The target was a polymerase nucleotidyl transferase domain-containing protein from the Terrabacteria group, possibly a single domain of the full protein. Its site comprised a proline-rich loop, a short stretch of helix and an exposed strand.

Target sequence: MTELGRFDAEELVRRLLEADVKFVLIGGLAAQAHGSTSLTSDLDIVPSWDRDNLRKVARILSDIAAVRHGVAADAPPLPPLDERTLLAGAVFTLTTEYGRFDLLANPDPGFDFDSLMRTGAEHEFLGHRLQVASLDDLIAMKRAAGRPKDRVELEILGALREEMDRAGRP

Starting binder, an 86-residue miniprotein: DIEPPFVTKKQAEKLKKLFDEAIAKGAKVYRYKGQGYKSSFILLNPKKPNQATIYVPTKGGELDAVVVTDKEVLKELKELAEEIKQ

On the target, the loop included Pro76 to Pro79, the helix contributed Arg84 to Ala88, and the strand ran from Ala90 to Thr93. All structures and binding outcomes here came from a prediction model, and none was measured experimentally. Each step altered the best design so far, called the parent, and was compared with it.

## Step 1: V67F

V67F was predicted to impair binding. The binder's Val67, on a strand, had rested against target Pro76. With phenylalanine the complex could not be modelled reliably, perhaps because the ring overfilled a space suited to valine. The starting design remained the parent.

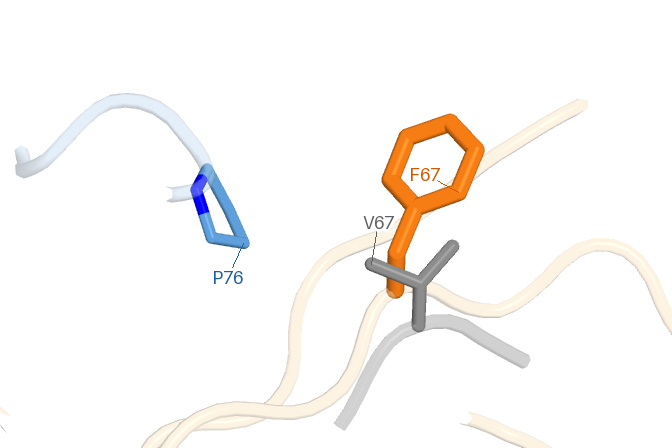
V67F beside target Pro76, with the old side chain in gray, the new one in orange and target residues in blue. These views use one predicted model apiece and draw its polar contacts as dashes; some don't hold up in repeat predictions, and the text doesn't count them.

## Step 2: Y37W, T53I and L63H

Computed binding went down with Y37W, T53I and L63H, and all were discarded. In the parent, Tyr37 lay against target Thr85, Gly89 and Phe92, Thr53 met target Pro76, and Leu63 grazed target Leu78. The variant's placement was uncertain, and no single replacement could be blamed.

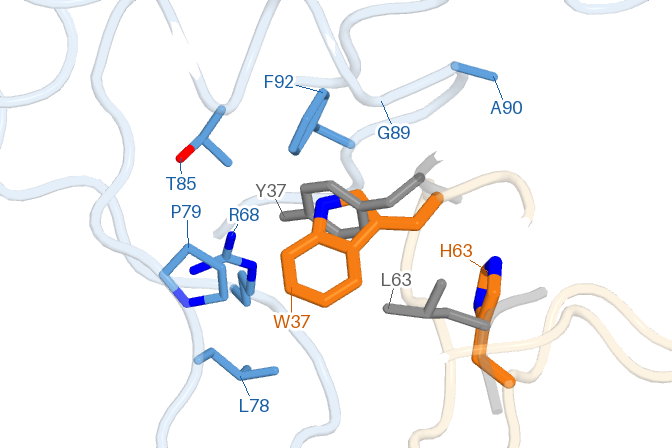
Y37W and L63H with target Leu78, Thr85, Gly89 and Phe92.

## Step 3: G34W

The G34W variant was predicted to bind worse and was dropped. The binder's Gly34, in a loop, had hydrogen-bonded through its backbone to target Thr93. No dependable arrangement emerged with tryptophan, whose bulk probably prevented such a close approach.

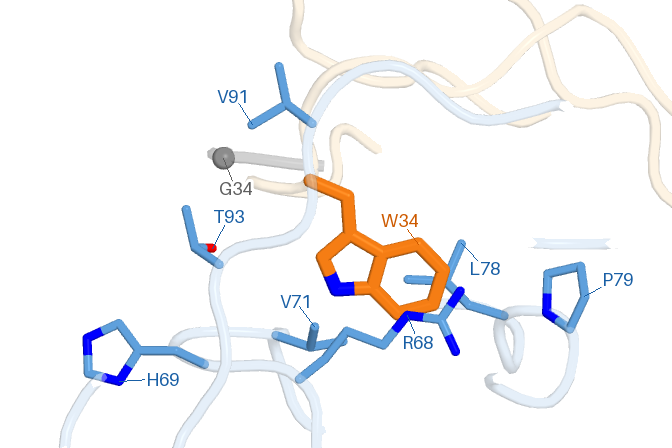
G34W laid onto the parent's pose, near target His69, Val91 and Thr93.

## Step 4: Y37D

Predicted affinity rose with Y37D, which gave a new parent. Aspartate gave up tyrosine's packing and only brushed target Ala88, Gly89 and Ala90. Elsewhere, binder Pro5 met target Arg84, binder Gln35 hydrogen-bonded to target Arg68, and binder Lys38 traded its backbone bond with target Ala88 for a bond to the backbone of target Asn106. The benefit may have come from this rearrangement, since aspartate's own contacts did not explain it.

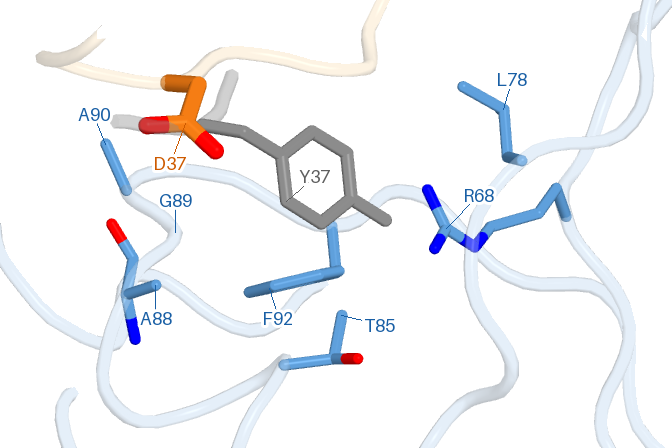
Y37D with target Thr85, Ala88, Gly89, Ala90 and Phe92.

## Step 5: P4V, G36S and L43I

Together, P4V, G36S and L43I were predicted to improve binding, and they were carried forward. The binder's Ser36 kept glycine's backbone pairing with target Ala90 and Val91, while adding packing against Val91 and another hydrogen bond to its backbone. Binder position 4 still had no lasting contact, and Ile43 met target Pro79 as leucine had. Binder Pro5 left target Arg84, and binder Gln35 left target Leu78. Serine was a plausible contributor but was not tested alone.

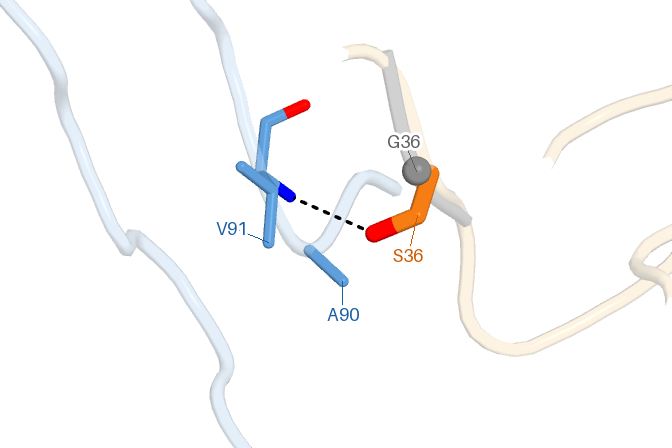
G36S against target Ala90 and Val91.

## Step 6: K28R, Q35L and F41S

With K28R, Q35L and F41S, computed binding went down sharply, so the parent stood. Its Lys28 formed a salt bridge with target Asp74, its Gln35 hydrogen-bonded to the backbone of target Thr93, and its Phe41 covered target Pro79. Arginine preserved the charge, but leucine lacked a polar side chain and serine offered little nonpolar surface. Either loss might have mattered, though the modelled complex was too uncertain to tell.

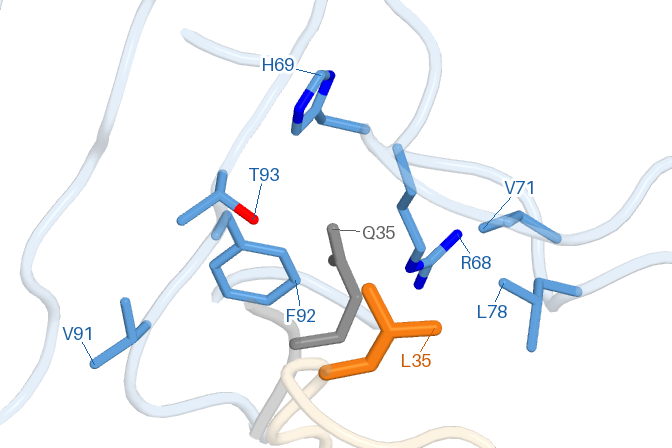
Q35L among target Arg68, Leu78 and Thr93.

## Step 7: D37F

D37F was predicted to improve binding and was retained. Where the binder's aspartate had touched only target Gly89, phenylalanine reached Pro79, Thr85, Ala88, Gly89 and Phe92. Binder Ile2 also met target Pro79, and binder Gln35 regained target Leu78. This largely nonpolar patch apparently suited a hydrophobic side chain. Tyrosine had ranked below aspartate in an earlier background, so an aromatic ring alone was no guarantee.

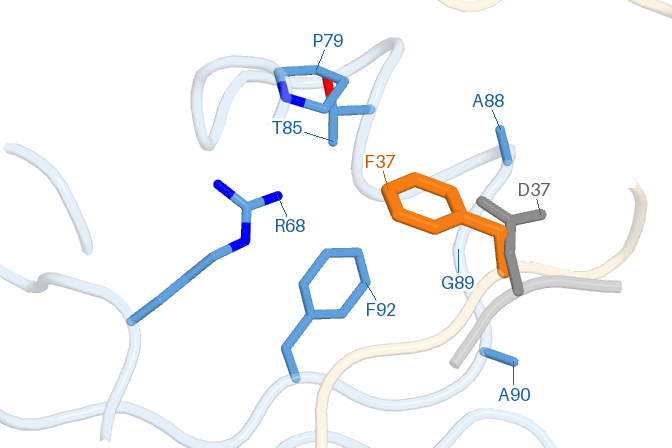
D37F with target Pro79, Thr85, Ala88, Gly89 and Phe92.

## Step 8: L63A

Predicted affinity fell steeply with L63A, which was rejected. The binder's Leu63 had only skimmed target Leu78, and alanine made no lasting contact. Yet binder Ile2, Val4 and Phe37 all lost target Pro79, and Phe37 gained target Leu78. Leucine may therefore have supported the shape of the binding face: a residue can matter despite little direct contact.

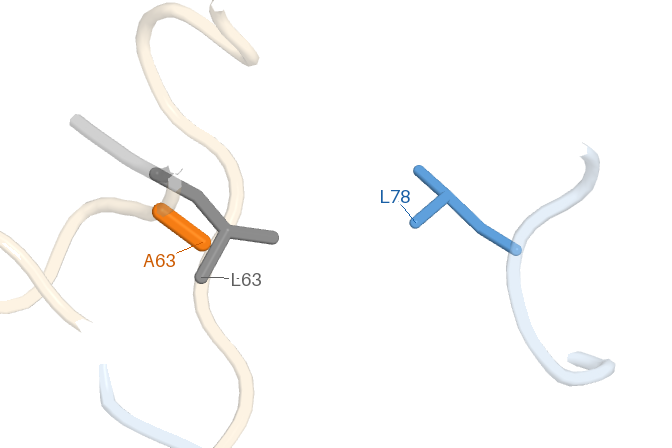
L63A near target Leu78.

## Step 9: K33H, Q35P, Y55M and L63F

A variant carrying K33H, Q35P, Y55M and L63F was predicted to bind far worse and was set aside. The parent's Gln35 hydrogen-bonded to target Arg68, His69 and Thr93, and its Tyr55 engaged target Pro77 and Leu78, while its Lys33 and Leu63 made only glancing contacts. No trustworthy complex was obtained. Proline, lacking both glutamine's side-chain amide and a backbone NH, could have disrupted the strand, but its effect was not isolated.

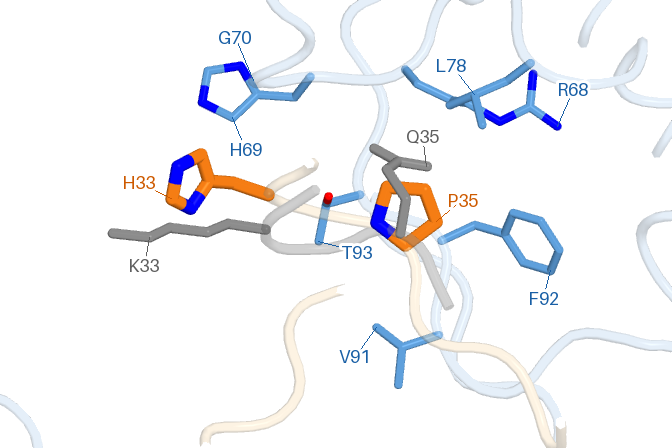
Q35P and K33H near target Arg68, His69 and Thr93.

## Step 10: P5L, S39P, N50D and L77I

Computed binding went up with P5L, S39P, N50D and L77I, and this variant became the parent. The binder's Pro39 settled against target Ala88, where serine had made no stable contact. Its Leu5 grazed target Arg84 as proline had, and its positions 50 and 77 stayed without lasting contacts. Binder Phe6 gained target Arg84, while binder Ile2 lost target Pro79. Pro39 might also have stiffened its loop, but the credit belonged to the group.

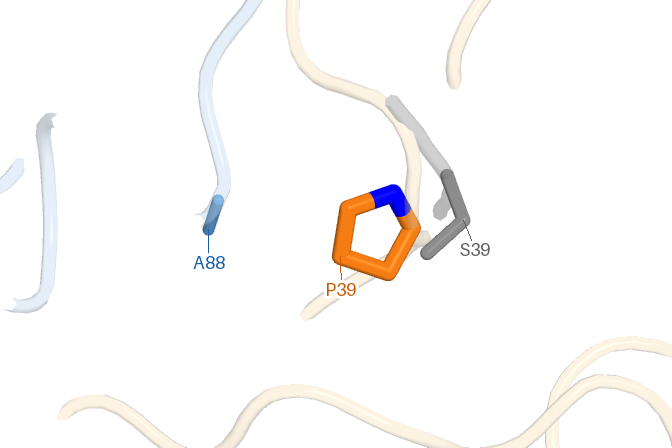
S39P beside target Ala88.

## Step 11: Y55F

Y55F left predicted affinity about the same and was not adopted. The binder's ring still lay against target Leu78, but removing the hydroxyl removed its hydrogen bond to the backbone of target Pro77. That bond evidently added little, possibly because water could substitute for it.

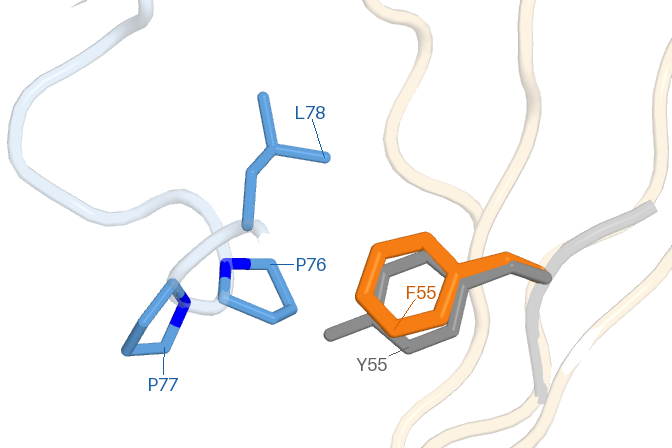
Y55F with target Pro76, Pro77 and Leu78.

## Step 12: F37M

Computed binding hardly moved with F37M, so the parent kept Phe37. Methionine lost target Pro79 but still covered Thr85, Ala88, Gly89 and Phe92. A flexible nonpolar chain thus seemed to serve about as well as the ring.

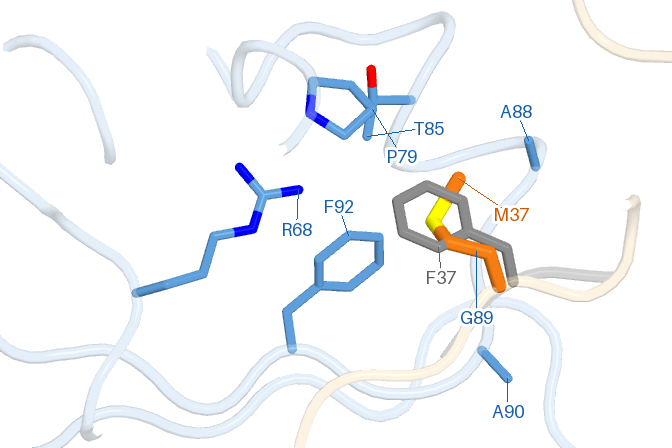
F37M with target Pro79, Thr85, Ala88, Gly89 and Phe92.

## Step 13: F6M, Y32E and Q35M

F6M, Y32E and Q35M were predicted to impair binding severely, and none was kept. The parent's Phe6 lay on target Arg84 and Ala88, its Tyr32 on target Val71, Ala75, Pro76 and Leu78, and its Gln35 bonded to target Arg68 and Thr93. The variant could not be placed with confidence. Glutamate may have brought charge into a nonpolar patch, and methionine could not reproduce glutamine's hydrogen bonding, but these effects were inseparable.

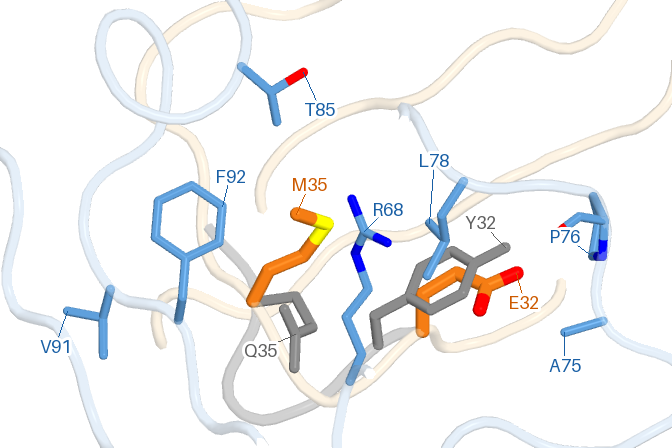
Q35M and Y32E near target Arg68, Ala75, Pro76 and Leu78.

## Step 14: V4Y, S36G, F37D and T53V

Predicted affinity fell a long way with V4Y, S36G, F37D and T53V, leaving the parent in place. Its Val4 had come to contact target Pro79 and Arg84, and its Thr53 met target Pro76. Reverting binder positions 36 and 37 removed side chains that covered target Val91 and the patch around Phe92. The resulting model was unreliable. Gly36 and Asp37 had coexisted in an earlier parent, so context or the other replacements probably mattered too.

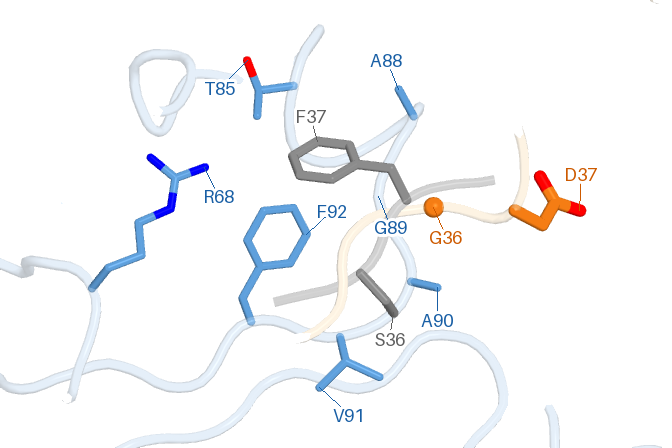
F37D and S36G laid onto the parent's pose, near target Ala90, Val91 and Phe92.

## Step 15: L5D, G34A and I43K

The combination of L5D, G34A and I43K was predicted to bind worse and was discarded. The binder's Ala34 touched target Thr93 and kept a hydrogen bond to it, but lost glycine's backbone-to-backbone bond. Binder Lys43 gave up target Pro79 and only grazed Pro77, while binder Asp5, like leucine, skimmed target Arg84. Binder Phe37 also lost target Phe92, amid other shifts. Either the added methyl or the charge near the prolines could have been responsible.

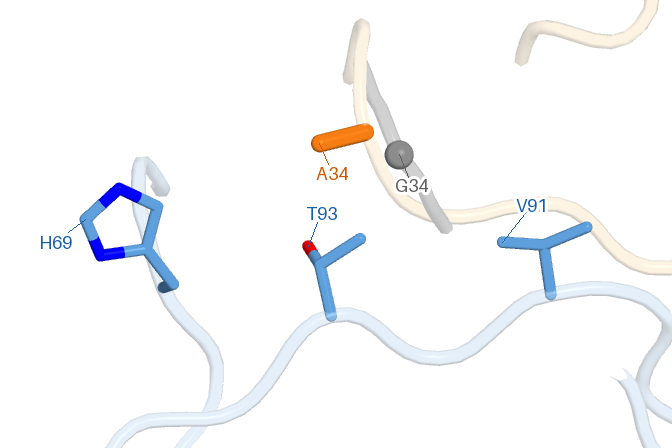
G34A with target His69, Val91 and Thr93.

## Step 16: Y32F

Y32F made no appreciable difference to computed binding, and the parent was unchanged. The binder's phenylalanine kept tyrosine's packing against target Val71, Ala75, Pro76 and Leu78, losing only the hydrogen bond to the Pro76 backbone. As at binder position 55, the hydroxyl appeared dispensable.

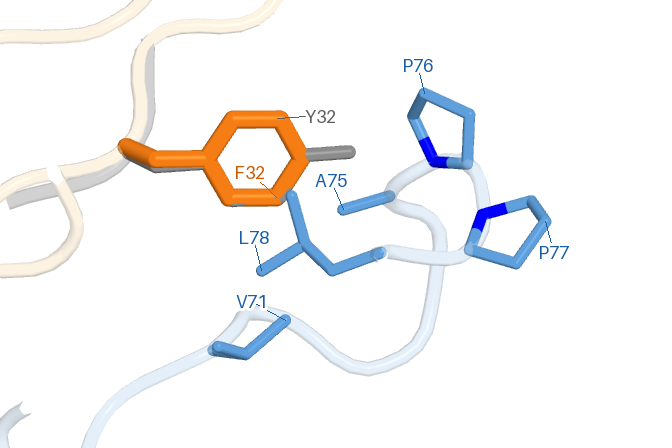
Y32F against target Val71, Ala75, Pro76 and Leu78.

## The design and its target

The best design came from step 10 and carried P4V, P5L, G36S, Y37F, S39P, L43I, N50D and L77I. It had a confidently modelled interface and was predicted to bind far better than the start.

Final binder sequence: DIEVLFVTKKQAEKLKKLFDEAIAKGAKVYRYKGQSFKPSFIILNPKKPDQATIYVPTKGGELDAVVVTDKEVLKEIKELAEEIKQ

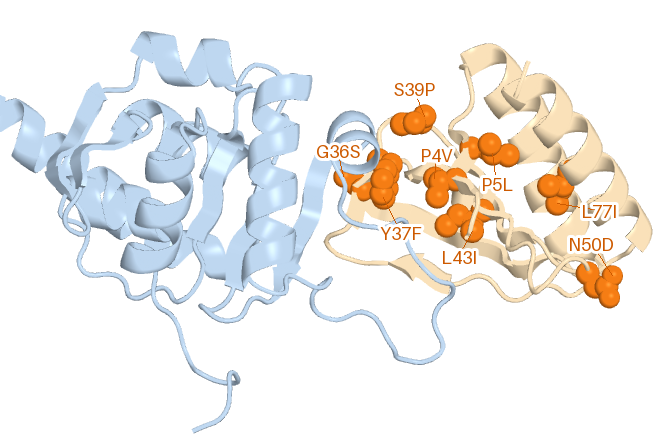
The final complex, with the target in pale blue, the binder in pale orange and side chains that differ from the start as orange spheres.

The predictions favored a binder that paired its backbone with the target's strand at Ala90, Val91 and Thr93. Along that stretch of the binder, they favored glycine at 34, a small serine at 36, and phenylalanine or methionine at 37 against the patch around target Phe92. Binder Gln35 bridged target Arg68 and Thr93, and every variant lacking it fared much worse, although each carried other replacements.

The target's proline-rich loop was best matched by mostly nonpolar surface: tyrosine or phenylalanine at binder positions 32 and 55, supported by Val4, Tyr30, Phe41, Ile43, Thr53 and Val67. Binder Phe6 and Pro39 covered the target's helix at Ala88.

Single replacements argued against bulky rings at binder positions 34 and 67, and strongly against shortening binder Leu63 to alanine. Less certainly, since the evidence came from combinations, the predictions disfavored charged side chains at binder positions 32 and 43.